Nanobody mutations against primosomal replication protein N

A glutamate in a loop, just past the end of a strand, is the most distinctive residue of this site on primosomal replication protein N from Betaproteobacteria: several residues of the starting nanobody gather around it. No binding measurements enter this account, and every structure and effect is a prediction.

Target sequence: MDTNRLTLTGVVAELEALRYTPAGVPLVGLRIRHESQQIEAGAARRVNVEMAAVAIGEMAQRISALPSGSRISVEGFLARKSQQSYQIVLHICSLKTV

Starting nanobody (VHH): QVQLVESGGGSVQAGGSLRLSCAASGKISSFAYVGWFRQAPGKEREGVAALDPDDGSTYYADSVKGRFTVSLDNAKNTVYLQMNSLKPEDTALYYCAAARKWFYSWPEASRYKYWGQGTQVTVSA

The two are predicted to dock like this:
């Protein structure tokens, strides 16, 4: 069974309004801005990335309550934006404010 | 730099149809959203319809569902809004708008960075 788990720490750069799927499930989109220094092939590099993310259900309610600019640590999985898209979105399964 | 130019507005009686066009100077297929907003006198601007060029998804305000259709012609680099069964309540200044970043809340106007000048649609009873 393949694994699909991503951990990311960053700042809530953009937080969309809470809304609901047709099935009534809460949903919120956001962008997480990450900045770090990493070692790659023995060399240091600065990394600056903005990650599109989504939360559903109870997690959406928790995320929607965050102030913009909050620093968070999240864990989740990657999936396509839609079946016809190659764009990737992080689906948040756990959240910790830091 | 992207410029958006609307056309096709005008006056029509209730029950009539109009087709709005939005021509872009930049490649429309490179945007995350292209869509239509409207603002009636004394009201806040509201999202009408949007199209995601990446996967072809379309989105509509509840008030226009089943009556309006948004579409993209890549060859002409133009987005259309077909408005059928028009009502006096559809009277407004209609704007074409575009965003480079995708987001879940398609009608959130503040996320669209490119705007046209607007074209007036007037529907008389």
């Amino acid at each position: 069974m393949d694994t699909n788990r991503l951990t990311l720490t960053g700042v809530v750069a953009e937080l969309e309004a809470l809304r609901y799927t047709p099935a009534g499930v809460p949903l919120v989109g956001l962008r997480i801005r990450h900045e770090s220094q990493q070692i790659e092939a023995g060399a240091a590099r600065r990394v600056n990335v903005e990650m599109a993310a989504v939360a559903i259900g109870e997690m959406a309610q928790r995320i929607s309550a965050l102030p913009s600019g909050s620093r968070i640590s999240v864990e989740g999985f990657l999936a396509r934006k839609s079946q016809q898209s190659y764009q990737i979105v992080l689906h948040i399964c756990s959240l910790k404010t830091v | 730099q992207v410029q958006l130019v609307e056309s096709g507005g005008g006056s029509v009686q209730a029950g009539g149809s109009l087709r709005l066009s939005c021509a872009a100077s930049g490649k429309i297929s490179s945007f995350a959203y292209v869509g239509w907003f409207r603002q009636a006198p004394g009201k806040e601007r509201e999202g009408v319809a949007a199209l995601d060029p990446d996967d072809g998804s379309t989105y509509y305000a509840d008030s226009v569902k089943g009556r309006f259709t948004v579409s993209l012609d890549n060859a002409k680099n133009t987005v259309y809004l077909q408005m059928n069964s028009l009502k006096p309540e559809d009277t407004a200044l209609y704007y074409c708008a575009a965003a480079r970043k995708w987001f879940y809340s398609w009608p959130e106007a503040s996320r669209y960075k490119y705007w046209g000048q607007g074209t007036q649609v007037t529907v008389s009873a």

Numbering runs sequentially along each chain, without an antibody scheme. The glutamate is the target's Glu16, and the binder's CDR3 meets it through Phe103, Tyr104, Ser105 and Arg111. Nearby, the target offers the charged Glu14, Arg19, Arg31 and Glu50, and a nonpolar strand surface around Leu27 and Val54. The binder's CDR2 places Asp52, Asp54 and Asp55 against a target loop running from Lys81 to Gln87. Each variant is made from the current lead, initially the starting design, and all mutations are in the binder.

Y104F, compared with the starting design, is predicted to reduce affinity sharply. Tyr104 in CDR3 lies against the target's Glu16, Leu27, Gly29 and Val54, and its backbone hydrogen-bonds to Glu16 and Arg19. Phenylalanine removes only the hydroxyl, yet the variant cannot be placed reliably on the target. The hydroxyl has no identified partner, so the contacts leave this sensitivity unexplained.

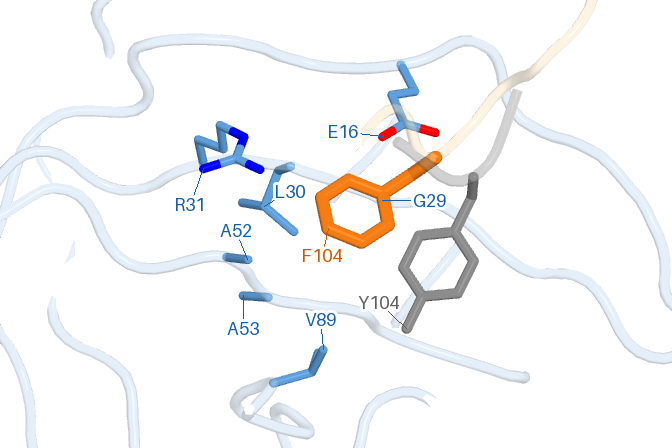
Y104F overlaid on the earlier pose near target Glu16, Gly29, Arg31 and Val89, with the old side chain gray, the new one orange and target residues blue. The close-ups each come from a single predicted structure, whose polar contacts are dashed; a bond that most other predictions lack is treated as absent in the text.

The D55Y variant performs far worse than the current lead in the predictions. Asp55 in CDR2 hydrogen-bonds to the target's Ser82 and rests against Gln84, while the tyrosine variant finds no dependable binding arrangement. A bulky ring is probably a poor substitute for a short hydrogen-bond acceptor beside this polar loop.

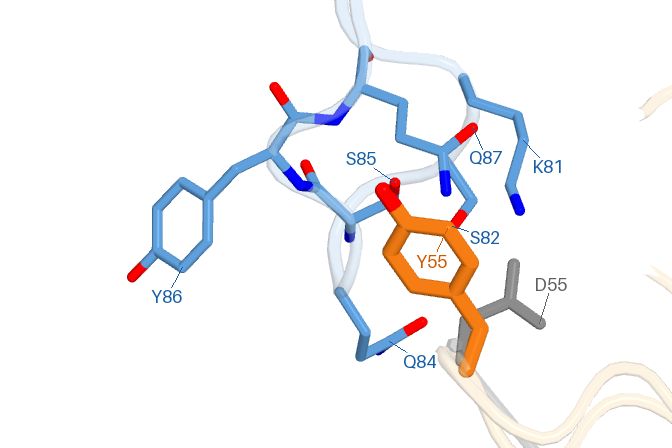
D55Y overlaid on the earlier pose near target Lys81, Ser82, Gln84 and Ser85.

With D54E/S105N, predicted binding improves. In CDR2, Glu54 keeps the aspartate's salt bridge to target Lys81, hydrogen bond to Ser85 and packing on Gln87. It gives up a hydrogen bond to Gln87, but now packs against Ser85 and bonds to the backbone of Tyr86. In CDR3, Asn105 retains the backbone hydrogen bond to target Glu16 and adds contact with Arg19. Elsewhere, binder Tyr104 reaches target Val89 and binder Glu108 bonds to the backbone of target Ala17. Both new side chains are longer and plausibly fit more closely, but their contributions cannot be separated. The pair is carried forward as the current lead.

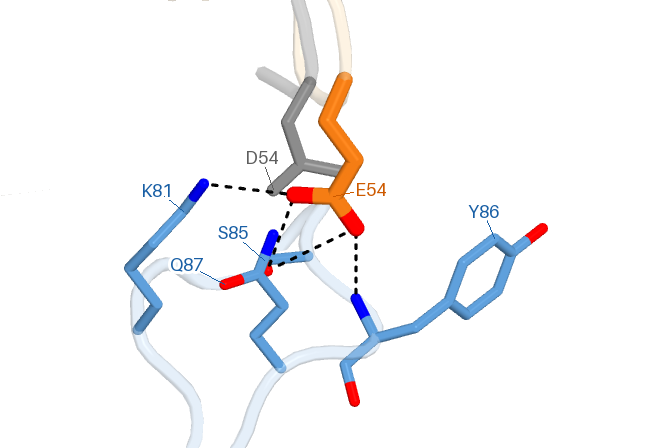
D54E with target Lys81, Ser85, Tyr86 and Gln87.

Predicted affinity goes down with N105W. Tryptophan packs on the target's Arg19 and Leu27 but loses the backbone hydrogen bond that Asn105 makes to Glu16. Binder Trp102 gains packing and Glu108 pairs with target Arg19, while the contacts from binder Tyr104 to Val89, Glu108 to Ala17 and Glu54 to Gln87 disappear. The large ring seems to shift the loop at a cost that the added packing does not repay.

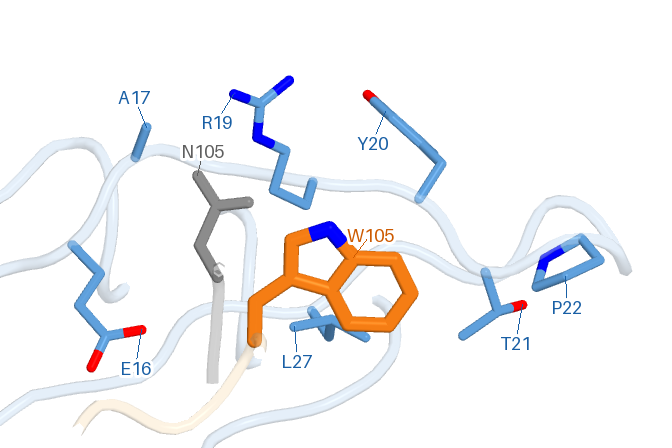
N105W with target Glu16, Ala17, Arg19 and Leu27.

Y104F/N105S is expected to bind much more weakly than the current lead. Phe104 still covers the target's Leu27 and Val54, exchanging Val89 for Gly29 and adding a backbone hydrogen bond to Arg19. Ser105 keeps its backbone bond to Glu16 and leans on that residue instead of Arg19. Binder Lys101 also comes close to the like-charged target Arg31. These modest changes hardly explain so large a drop, though the earlier Y104F result makes the missing hydroxyl a suspect.

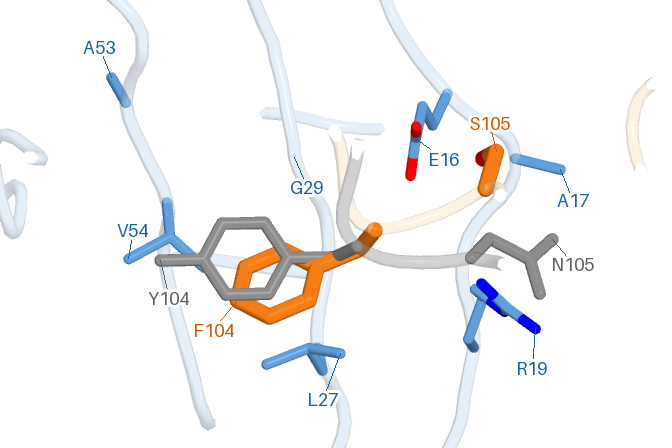
Y104F/N105S with target Glu16, Arg19, Leu27, Gly29 and Val54.

Against the target, the R111L variant is modelled to do worse than the current lead. Arg111 in CDR3 forms a salt bridge with target Glu14, hydrogen-bonds to the backbone of Leu15 and packs on Glu16. Leucine keeps only the packing, which suggests that this acidic patch rewards a positive, hydrogen-bonding tip.

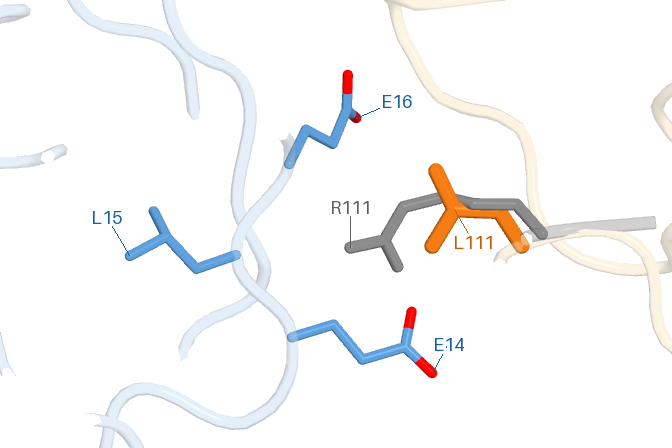
R111L with target Glu14, Leu15 and Glu16.

Computed binding worsens greatly with E108R. Glu108 in CDR3 bonds to the backbone of target Ala17 but sits near the like-charged Glu16, so reversing its charge might look helpful. The arginine variant, however, has no trustworthy pose. Losing the backbone bond or approaching target Arg19 may matter more than relieving the repulsion.

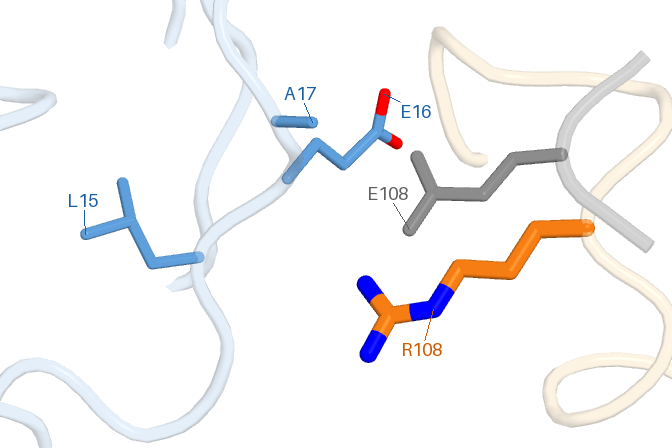
E108R with target Leu15, Glu16 and Ala17.

D55K/N105E brings a steep fall in predicted affinity. The model cannot settle on a complex, leaving no support for the contacts of Asp55 with target Ser82 and Gln84 or of Asn105 with Glu16 and Arg19. Lysine adds positive charge near target Lys81, and glutamate adds negative charge near Glu16. Either could be responsible.

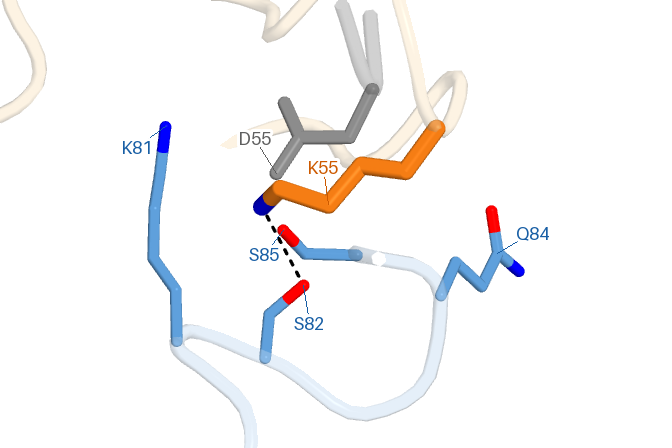
D55K with target Lys81, Ser82, Gln84 and Ser85.

E54G is predicted to weaken binding severely relative to the current lead. Glycine removes the side chain that links target Lys81, Ser85, Tyr86 and Gln87, and the nanobody's placement becomes uncertain. Glu54 appears to be a main anchor for CDR2, although glycine may also loosen the loop itself.

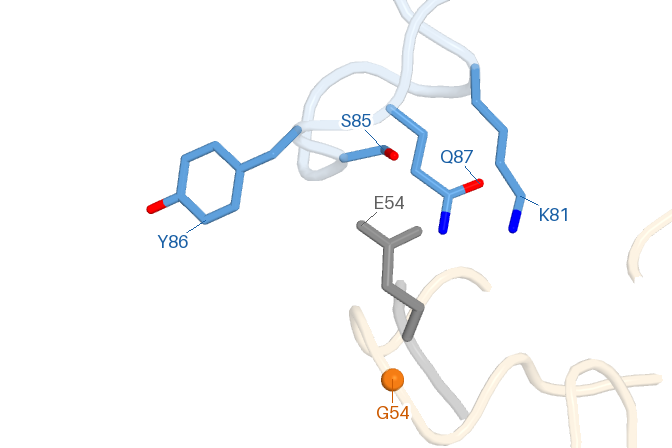
E54G with target Lys81, Ser85, Tyr86 and Gln87.

The P107D variant outperforms the current lead in predicted binding. Pro107 in CDR3 has no persistent contact with the target, whereas aspartate forms a salt bridge with Arg19. Binder Asn105 also gains a hydrogen bond to the backbone of target Ala17, though Lys101 moves near the like-charged Arg31. Giving an unused position a complementary charge is the likely benefit. P107D joins the current lead.

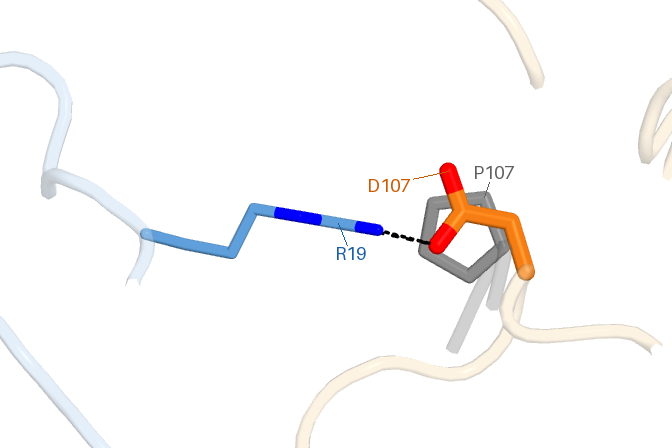
P107D with target Arg19.

With F103Y, modelled binding strengthens. Phe103 in CDR3 packs only on target Glu16. Tyrosine keeps that contact, packs on Glu14 as well and hydrogen-bonds to it, a natural role for a hydroxyl beside a carboxylate. In CDR2, Glu54 picks up a hydrogen bond to target Gln87 while Asp55 loses packing on Ser85. F103Y is kept in the current lead.

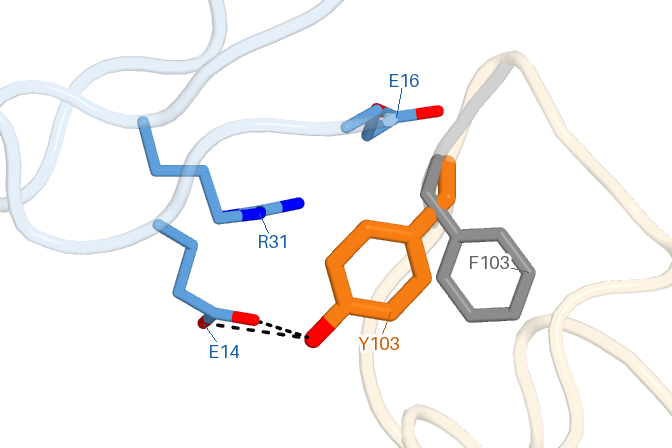
F103Y with target Glu14, Glu16 and Arg31.

Expected affinity drops with D55G. The hydrogen bond from Asp55 to target Ser82 is lost, and glycine only grazes Gln84. The complex still forms in the model, unlike with tyrosine here, so an empty position seems easier to tolerate than a bulky one.

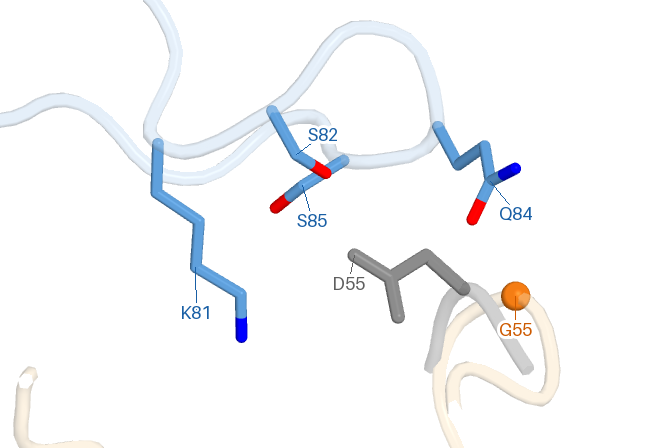
D55G with target Lys81, Ser82, Gln84 and Ser85.

E54S/Y103F, set against the current lead, is predicted to lose a great deal of affinity. Ser54 makes no lasting contact with the target loop that Glu54 holds, and Phe103 gives up Glu14 while staying on Glu16. Binder Tyr59 gains a hydrogen bond to target Lys81, and Asp55 and Trp102 add some packing, but Tyr104 leaves target Val89. Y103F alone would only undo the previous gain, so the size of the fall suggests that serine, short and uncharged, adds its own penalty.

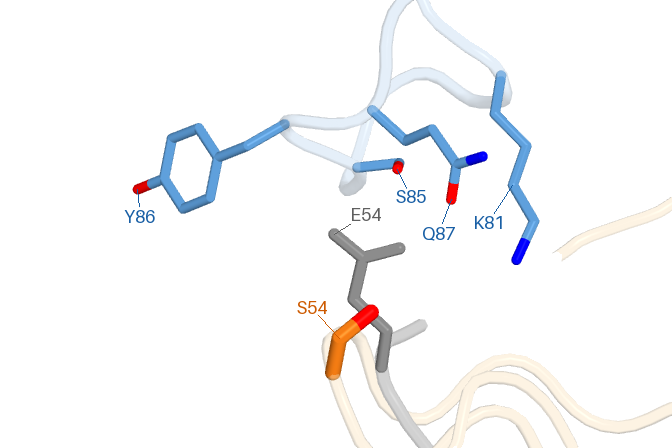
E54S with target Lys81, Ser85, Tyr86 and Gln87.

The Y103F/R111K variant falls below the current lead in predicted binding. Lys111 preserves arginine's salt bridge to target Glu14 and its bond to the Leu15 backbone, and it packs on Glu16. Phe103 again loses Glu14, as does binder Lys101, and the Glu54 hydrogen bond to target Gln87 and the Tyr104 contact with Val89 also go. Reverting position 103 could account for the decline, so the effect of lysine itself remains open.

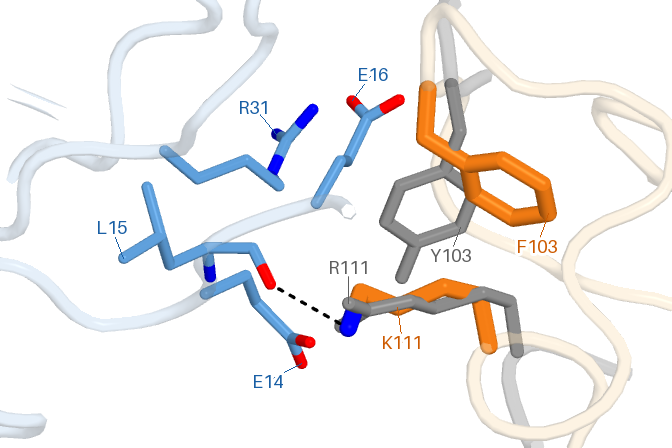
Y103F/R111K with target Glu14, Leu15, Glu16 and Arg31.

Predicted binding is much poorer with Y103D/N105D. Tyr103 engages target Glu14 and Glu16, and Asn105 engages Glu16, Ala17 and Arg19, but the double aspartate variant yields no credible complex. Added negative charge beside the target's glutamates is a plausible cause, as is the loss of the ring. Neither mutation can be singled out.

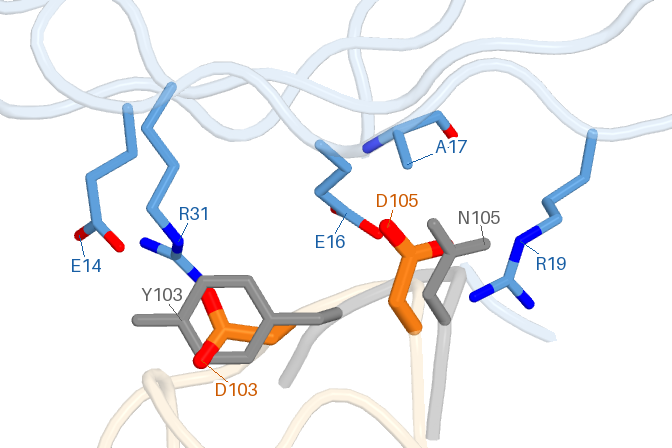
Y103D/N105D overlaid on the earlier pose near target Glu14, Glu16, Ala17 and Arg19.

Y103R/R111T sends computed affinity sharply down. It replaces the tyrosine and arginine that both bond to target Glu14, and no well-defined pose results. Arginine at 103 might seem suited to the glutamates, but it would also lie near target Arg31, while threonine at 111 is uncharged and probably too short to take over. The two effects are confounded.

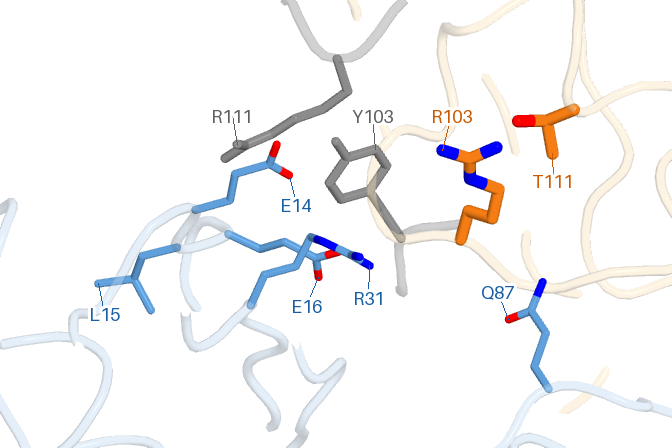
Y103R/R111T overlaid on the earlier pose near target Glu14, Leu15, Glu16 and Arg31.

Y104T is expected to reduce affinity greatly compared with the current lead. Threonine keeps the backbone hydrogen bond to target Glu16 and adds a side-chain bond to it, but abandons the tyrosine's packing on Leu27, Val54 and Val89. Binder Trp102 moves onto Val89, while Asn105 and Glu108 lose their bonds to the target's Ala17 backbone. A small polar side chain apparently cannot stand in for the ring on this nonpolar surface.

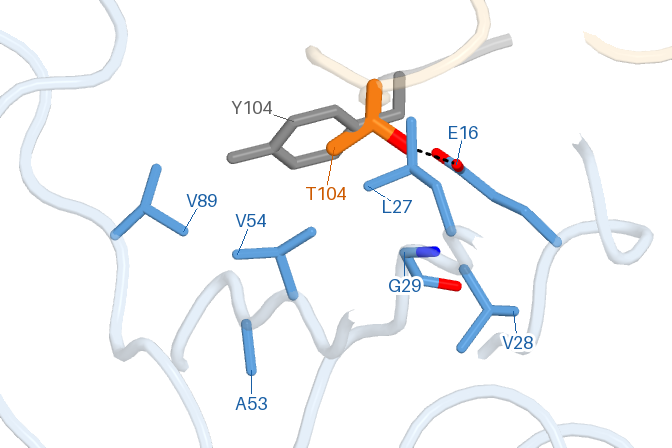
Y104T with target Glu16, Leu27, Val54 and Val89.

Y104F, now made in the current lead, again performs far worse in the predictions. Tyr104 covers target Leu27, Val54 and Val89 here, and the phenylalanine variant cannot be positioned with any certainty. Together with the threonine result, this suggests that the position needs both the ring and its hydroxyl, although the hydroxyl's role is still unexplained.

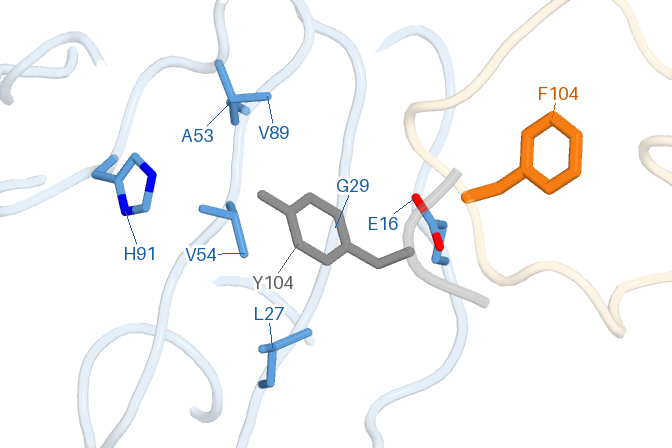
Y104F overlaid on the earlier pose near target Glu16, Leu27, Val54 and Val89.

Modelled binding deteriorates markedly with K101Y. Lys101 in CDR3 forms salt bridges with target Glu14 and Glu50 and lies along Arg31. Tyrosine cannot supply that charge, and the variant has no convincing fit on the target. The lysine's pairing with the glutamates probably outweighs the cost of its positive neighbour.

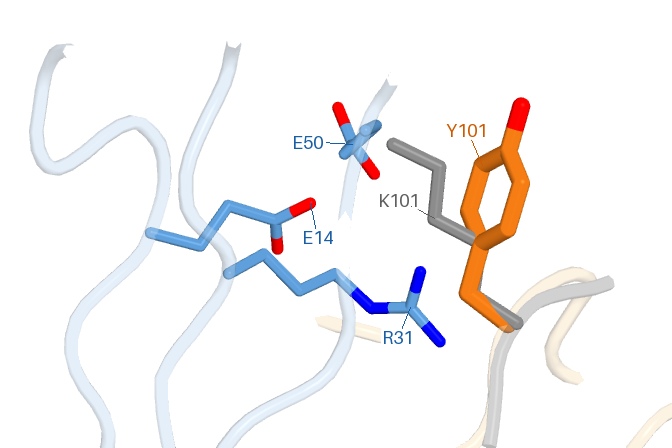
K101Y overlaid on the earlier pose near target Glu14, Arg31 and Glu50.

The best design overall is D54E/F103Y/S105N/P107D. It is predicted to bind far better than the starting nanobody, and its interface is modelled with confidence.

Final nanobody: QVQLVESGGGSVQAGGSLRLSCAASGKISSFAYVGWFRQAPGKEREGVAALDPEDGSTYYADSVKGRFTVSLDNAKNTVYLQMNSLKPEDTALYYCAAARKWYYNWDEASRYKYWGQGTQVTVSA

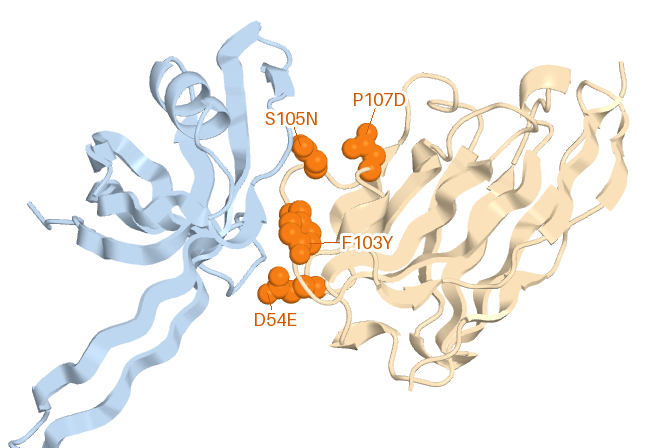
The final complex, with the target pale blue, the binder pale orange and the side chains that differ from the start as orange spheres.

For this target, the predictions favor an acidic CDR2 against the loop from Lys81 to Gln87. Binder Glu54 supplies the charge and reach to pair with Lys81 and hydrogen-bond along that loop, and the short Asp55 suits Ser82. Binder Asp52 and Trp102 also contact target Lys81, but neither is varied, so their importance is untested.

In CDR3, the predictions favor tyrosine at 104 over the target's Leu27, Val54 and Val89, and tyrosine at 103 to bond with Glu14. They favor positive side chains, Lys101 and Arg111, facing the acidic patch around target Glu14, and Asp107 facing Arg19. A compact, neutral Asn105 and the native Glu108 hold the target's Ala17 backbone. The changes they disfavor are replacing Tyr104, even with phenylalanine, cutting position 54 back to glycine or serine, putting bulky rings at 55 or 105, removing the charge at 101 or 111, and reversing it at 108.